The target is an anti-sigma factor antagonist: MNAGIGQTWRSKTTVRNRTAVVTLFGELDIAGAGELRDVLHAAIARATQVQVDMARVTFIDSTVLTTFVNAHHRAADASVSFAVVNPAGHVRRVLTMTGILSLLTSPEDDD

The starting binder is an antibody Fv: VH: QVQLVQSGAEVKKPGSSVKVSCKASGGTLSTIIYHWVRQAPGQGLEWIGRILLFLGIANYNQKFKGRATITADKSTSTAYMELSSLRSEDTAVYYCARTILGRGESSTYWGQGTLVTVSS VL: QIQLTQSPSSLSASVGDRVTITCSASSSILRLYWYQQKPGKAPKAWIYYASNLMSGVPSRFSGSGSGTDYTLTISSLQPEDFATYYCQQVGDYDVTFGGGTKVEIK

Predicted complex (target, then binder):
Amino acid sequence: MNAGIGQTWRSKTTVRNRTAVVTLFGELDIAGAGELRDVLHAAIARATQVQVDMARVTFIDSTVLTTFVNAHHRAADASVSFAVVNPAGHVRRVLTMTGILSLLTSPEDDD
Amino acid sequence: QVQLVQSGAEVKKPGSSVKVSCKASGGTLSTIIYHWVRQAPGQGLEWIGRILLFLGIANYNQKFKGRATITADKSTSTAYMELSSLRSEDTAVYYCARTILGRGESSTYWGQGTLVTVSS
Amino acid sequence: QIQLTQSPSSLSASVGDRVTITCSASSSILRLYWYQQKPGKAPKAWIYYASNLMSGVPSRFSGSGSGTDYTLTISSLQPEDFATYYCQQVGDYDVTFGGGTKVEIK
């Protein structure tokens, strides 16, 4: 369980066949960025492929963008495939307008 | 309200470089993108590139890749665009435009423009 | 790179006329923006997401469209509407402007 009482977001991580799917829900901002970082880093440590499912995320800010980019770099350093999947609405708009959509939605190549 | 102040007009010789600055006052924790756009005399708007302020990630119009470098200084809220190997067809007004992505719709505000003249 | 084709490139119309400007994309886009630029001035954001007026834009302006075909309409042209109008798309790899439509008052 990755959401406290009164939080605007939560997460669920499922690991199967060395693929971690981190499903995120709600609105993510600076208040949740540290906890989100820990969730993503844990998933990277447990898997060779990480997918972050954003279908039910309704808001992200610049701190959360930084968290995703840093996790992407950490995954690359560990030879772990990392991608955001199903960005929609506000999230897709933010990723497109910032020019990082392809960075986060394209898995890293395996060696 | 966000105000964007660009550096002053410049006259340059072919083959040289120019660096234009764009300083913002005021701001939020929202996502901030700076765009650089130019307009040659009597012509339309041409996108040069953009930078995501807090991450320093830049994207360029392929036409300018290799000649344009866009950077930002978070501590001063200043974006920069440097264009090298200048030619006479680079004579234009260079604009910065700042886009803020908050919970609502995005807003974009433009600087006053910087005239760069490239002549022998 | 997505190309935006504006039509017409220029027009002359009388005060009170209905004016329509088109913007056609080379492939489907999600969001289209419109800018107004007066001579000697920086562009101003005018319409966002195809149909939403920026604050302070007169209600005689409207925008419509989806996919590849978009329009900006001025229902009753006023002298202060003399300007060049540009459409814009913002994509993951690039940002593209249309060639502009210069509106002149007869």

Binder residues carry the prefix H: or L: for the heavy or light chain, and target residues have none. Numbering runs sequentially along each chain and follows no antibody scheme. Nothing here is measured: all structures and outcomes are computational predictions.

The site is mostly helical. The stretch from H90 to S102 presents nonpolar side chains, including V94, M97 and I100, beside the positively charged R92 and R93. Another helix contributes S62, T66 and V69, and loops add E27 and F59. Each trial makes one mutation in the template, the best design so far, and is judged against it.

Trial 1. H:L52, in CDR-H2, rests against the target's T98. What does H:L52->D do?

Result: The variant scores far below the template and is set aside. No reliable pose emerges, so its contacts are unknown. Aspartate probably pays a steep price for shedding water in a spot that suits a nonpolar side chain.

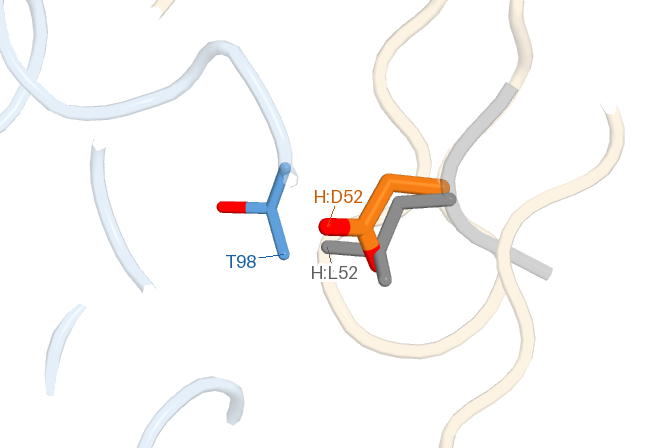
H:L52->D is laid onto the earlier design's pose beside T98, with the old side chain gray, the new one orange and the target blue. In every panel, a dashed line is a polar contact in that particular model; the text follows the consensus of the predictions, so the two can differ.

Trial 2. L:L30, in CDR-L1, makes no lasting contact with the target. How does L:L30->E fare?

Result: It is predicted to boost binding, and the variant becomes the template. The glutamate forms a salt bridge with R92, and neighboring L:R31 now lies against R93. The gain likely comes from giving an idle position a charge that complements this basic patch.

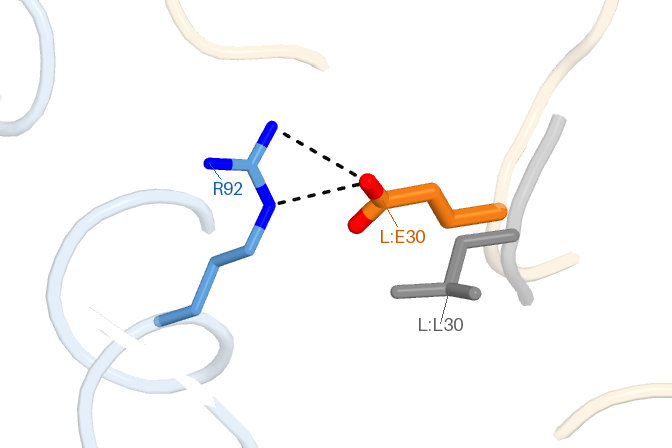
L:L30->E is shown with the target's R92.

Trial 3. H:R103, in CDR-H3, forms a salt bridge with E27 and leans on F59. What follows from H:R103->L?

Result: This variant ranks far worse and cannot be placed on the target with confidence, so arginine stays. Leucine could in principle meet an aromatic ring, but it cannot pair with E27, which suggests that arginine's charge and reach matter here.

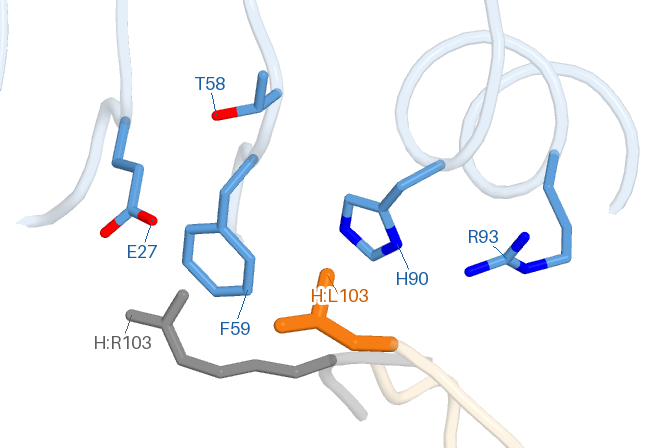
H:R103->L appears with the target's E27, T58, F59, H90 and R93.

Trial 4. H:T28, in CDR-H1, has no consistent partner on the target. Does H:T28->S change anything?

Result: The ranking hardly moves, and the template is kept. Serine finds no partner either. A hydrogen bond from nearby H:T31 to the backbone of S62 disappears, apparently at little cost.

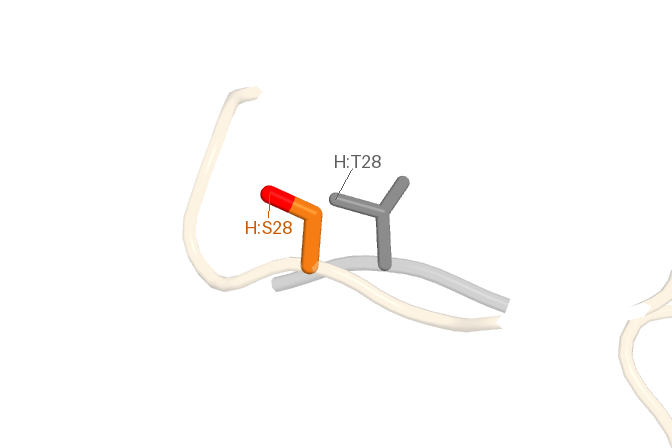
H:T28->S is shown with no target residue near enough to draw.

Trial 5. H:L101, in CDR-H3, sits against the nonpolar pair V94 and M97. What is the effect of H:L101->Y?

Result: The mutation is predicted to be very harmful and is dropped. With no dependable pose, there are no new contacts to inspect. One plausible reading is that the rigid, hydroxyl-tipped ring does not fit the space that leucine fills.

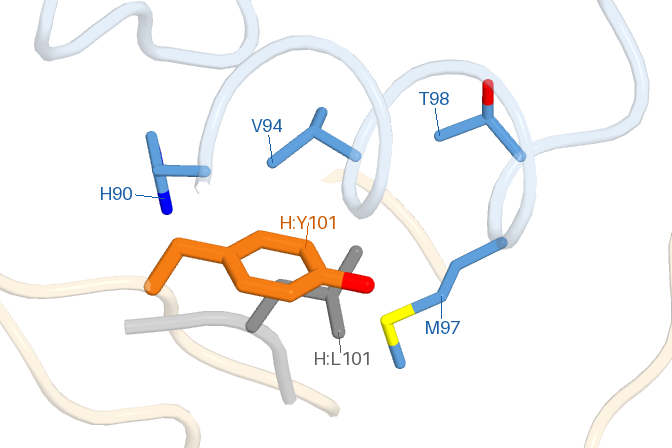
H:L101->Y is drawn with the target's H90, V94, M97 and T98.

Trial 6. L:Y33, in CDR-L1, only grazes M97. How does L:Y33->R compare?

Result: It scores about level with the template, which stays. Arginine also just brushes M97, and the bond from H:T31 to S62 is lost. So light a touch seems to place few demands on the side chain.

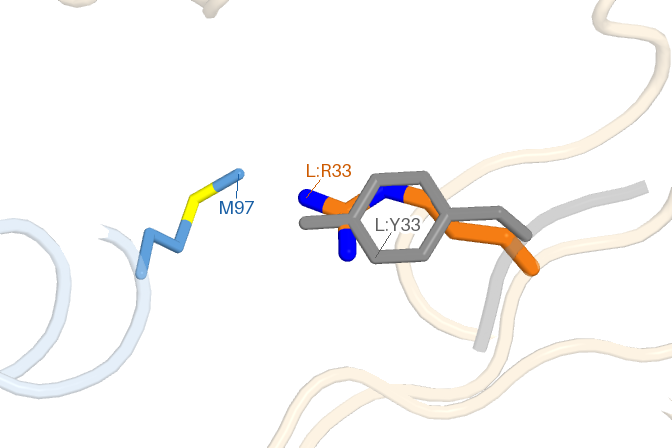
L:Y33->R is shown beside the target's M97.

Trial 7. L:R31, in CDR-L1, lies against R93, bringing two positive charges close together. What happens with L:R31->I?

Result: The variant outperforms the template in silico by a wide margin and replaces it. Isoleucine nestles against R93, T96 and M97, while L:E30 adds close packing to its salt bridge with R92. Relief of charge repulsion and new nonpolar contact probably both contribute, though this trial cannot separate them.

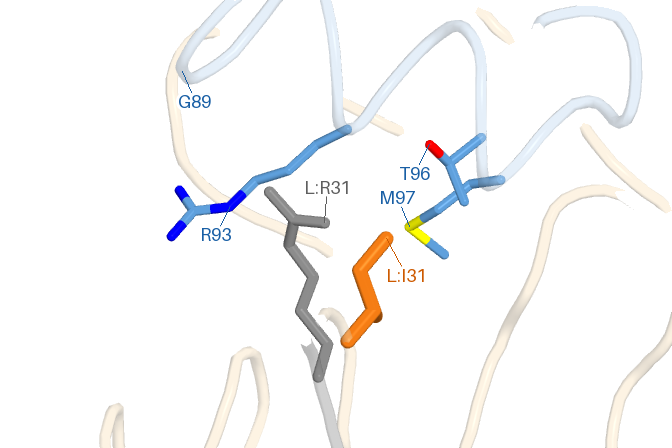
L:R31->I appears with the target's G89, R93, T96 and M97.

Trial 8. H:L101 still contacts V94 and M97 in the new template. Where does H:L101->R rank?

Result: It ranks worse, so leucine remains. Arginine keeps both contacts, touches H90 and hydrogen-bonds to it, but brings its charge near R93. Elsewhere, H:R103 gains a salt bridge with D29, L:D92 meets G99, and L:Y33 loses contact with M97. A flexible chain may fit where tyrosine's ring does not, yet a positive charge likely suits this nonpolar patch beside R93 poorly.

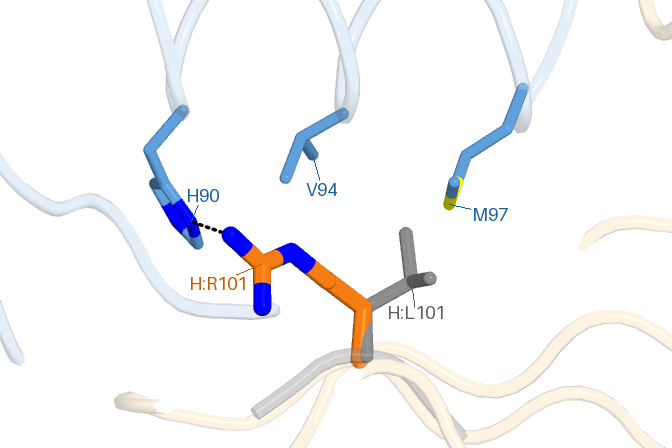
H:L101->R is shown with the target's H90, V94 and M97.

Trial 9. H:R50, in CDR-H2, hydrogen-bonds to the backbone of T96 and M97. What comes of H:R50->L?

Result: The mutation is predicted to diminish binding and is not kept. Leucine scarcely reaches M97 and T98. Although L:D92 gains contact with G99, H:L55 parts from V69, H:I57 parts from I100, and L:Y93 loses its hydrogen bond to S102. Arginine's long, hydrogen-donating side chain appears to help seat the surrounding loops.

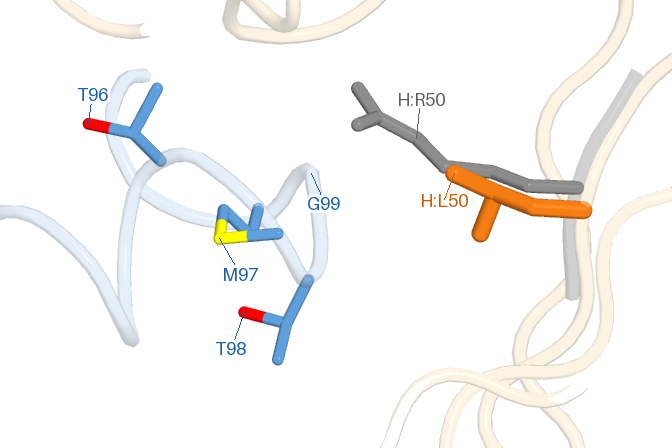
H:R50->L is drawn with the target's T96, M97, T98 and G99.

Trial 10. L:Y93, in CDR-L3, touches S102 and hydrogen-bonds to it. What does removing its hydroxyl with L:Y93->F do?

Result: The change is predicted to be harmless but brings no gain, and the template stands. Phenylalanine still lies against S102 without the hydrogen bond, suggesting that this bond is worth little by itself.

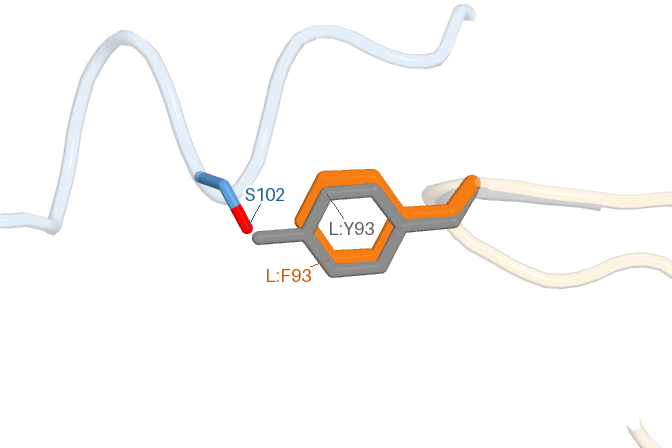
L:Y93->F is shown beside the target's S102.

Trial 11. L:D92, in CDR-L3, contacts L101 and S102, with hydrogen bonds to both backbones and to the S102 side chain. How does the uncharged replacement L:D92->N perform?

Result: The two designs rank about equally, and aspartate is retained. Asparagine preserves those bonds, adds one to the I100 backbone, and sits against G99 and L101. H:L29 gains a backbone-to-backbone bond with S62, while bonds from H:T31 to S62, H:R50 to T96 and L:Y93 to S102 drop out. The negative charge appears dispensable when the local hydrogen bonding survives.

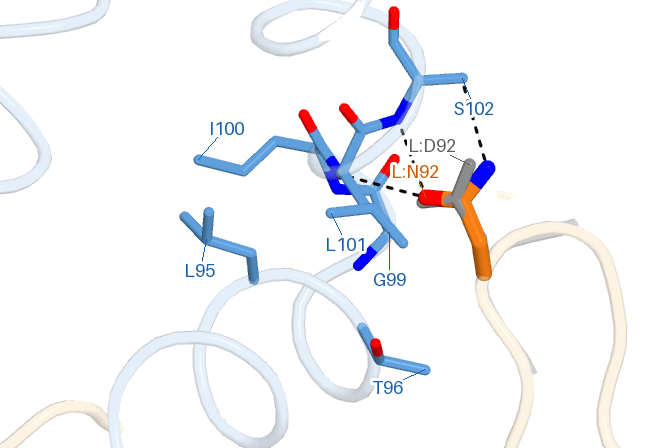
L:D92->N appears with the target's L95, T96 and G99 through S102.

Trial 12. L:D92 has the same bonds to L101 and S102 as before. What if L:D92->E lengthens the side chain?

Result: Predicted binding is essentially unchanged, and so the template holds. Glutamate keeps the hydrogen bonds and also reaches G99. The backbones of H:L29 and H:G102 gain bonds to S62 and H90, respectively. In exchange, H:T31 loses its bond to S62, H:R50 its bond to T96, and L:E30 its packing against R92. The position seems to accept polar groups of slightly different reach.

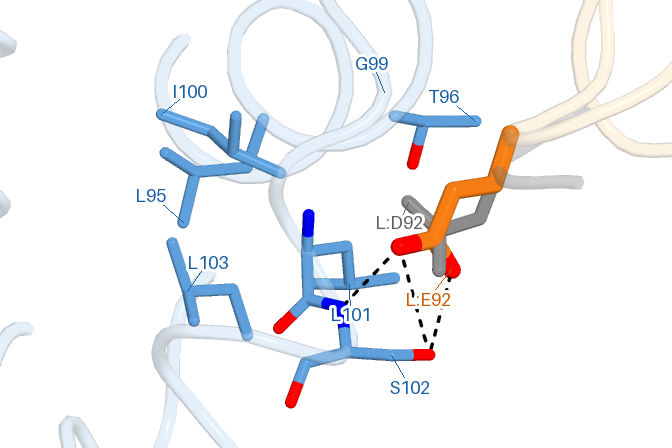
L:D92->E is drawn with the target's L95, T96 and G99 through L103.

Trial 13. H:F54, in CDR-H2, rests on S62. What is the outcome of H:F54->V?

Result: The variant scores above the template and takes its place. Valine maintains the contact with S62, and H:L52 now reaches I100. The smaller side chain may let the loop settle more snugly, although the contact at S62 does not itself explain the gain.

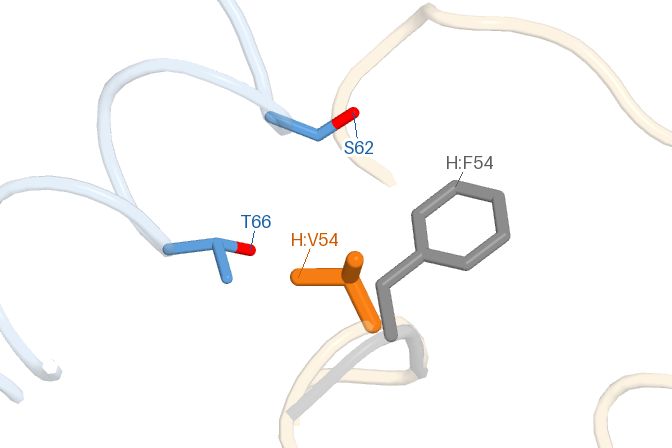
H:F54->V is shown with the target's S62 and T66.

Trial 14. L:Y49, in CDR-L2, lies along R93. Does the larger ring of L:Y49->W make a difference?

Result: It performs much like the template in silico and is not adopted. Tryptophan spreads across H90, R93 and M97, and the H:G102 backbone bonds to H90, but H:I33 loses touch with M97. These gains and losses may simply cancel.

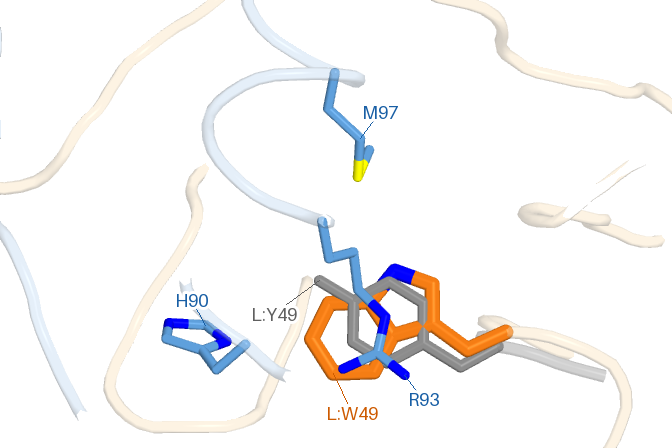
L:Y49->W appears with the target's H90, R93 and M97.

Trial 15. H:T31, in CDR-H1, hydrogen-bonds to the backbone of S62. How does the design respond to H:T31->Y?

Result: It underperforms in silico, and threonine stays. Tyrosine bonds to the backbone of I60, D61 and S62, and presses against all three as well as L65, V94 and T98. Meanwhile H:I33 loses M97, H:L52 loses I100 and H:V54 loses S62. The bulky ring probably makes its own contacts by displacing neighbors that were better placed.

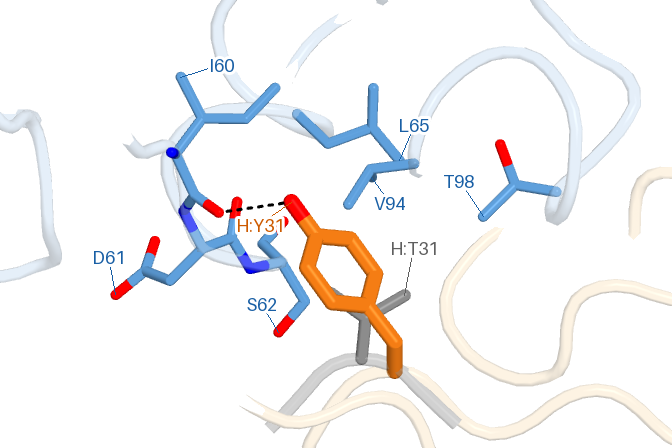
H:T31->Y is drawn with the target's I60, D61, S62, L65, V94 and T98.

Trial 16. L:Y93 both touches S102 and hydrogen-bonds to it. What happens when L:Y93->T removes the ring?

Result: The variant scores about the same, leaving the template in place. Threonine makes only glancing contact with S102. Together with the phenylalanine variant, this suggests that neither the ring nor its hydrogen bond contributes much.

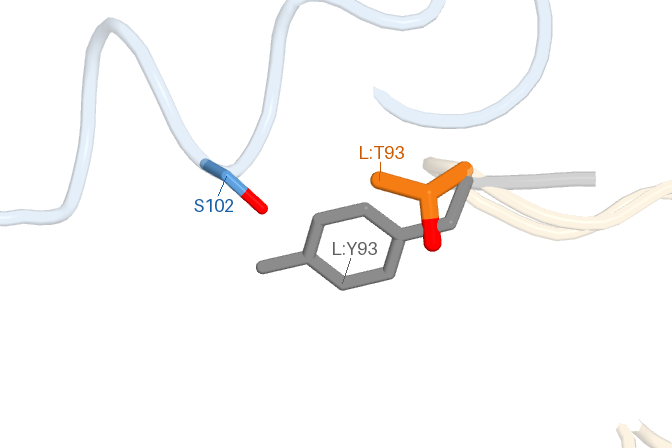
L:Y93->T is shown beside the target's S102.

The best design overall is the template from trial 13, which carries L:L30->E/L:R31->I/H:F54->V. It ranks far better than the start, and its interface is predicted with confidence.

Its sequence is: VH: QVQLVQSGAEVKKPGSSVKVSCKASGGTLSTIIYHWVRQAPGQGLEWIGRILLVLGIANYNQKFKGRATITADKSTSTAYMELSSLRSEDTAVYYCARTILGRGESSTYWGQGTLVTVSS VL: QIQLTQSPSSLSASVGDRVTITCSASSSIEILYWYQQKPGKAPKAWIYYASNLMSGVPSRFSGSGSGTDYTLTISSLQPEDFATYYCQQVGDYDVTFGGGTKVEIK

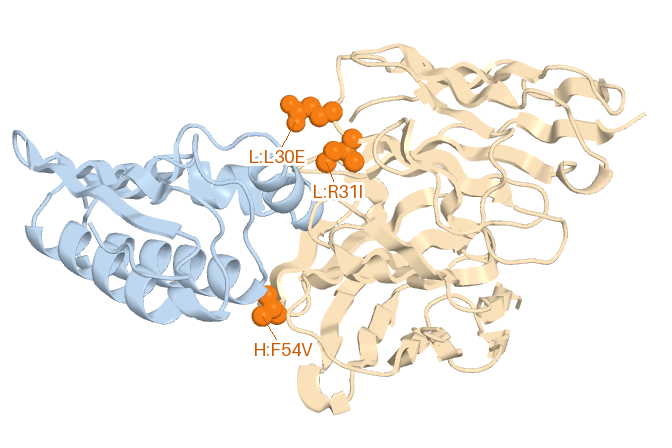
The whole final complex shows the target in pale blue and the binder in pale orange, with side chains that differ from the start as orange spheres.

The predictions favor a binder that covers the target's nonpolar center with medium-sized aliphatic side chains: H:L101 on V94 and M97, H:L52 on T98 and I100, and L:I31 across R93, T96 and M97. Around that center, they favor charged residues with specific partners. H:R103 pairs with E27, L:E30 pairs with R92, and H:R50 donates hydrogen bonds to the backbone of T96 and M97. Near S62, the compact H:V54 and H:T31 rank above the aromatic alternatives.

Other positions look more forgiving. Aspartate, asparagine and glutamate serve about equally at L:92, all bonding to L101 and S102, and the replacements tried at H:28, L:33, L:49 and L:93 make little difference. The predictions argue against a positive charge next to R93, a charged side chain at H:52 or H:101, a bulky ring at H:31, H:54 or H:101, and trading the arginine at H:50 or H:103 for leucine. They do not reward extra contacts that come at the expense of the packing already in place.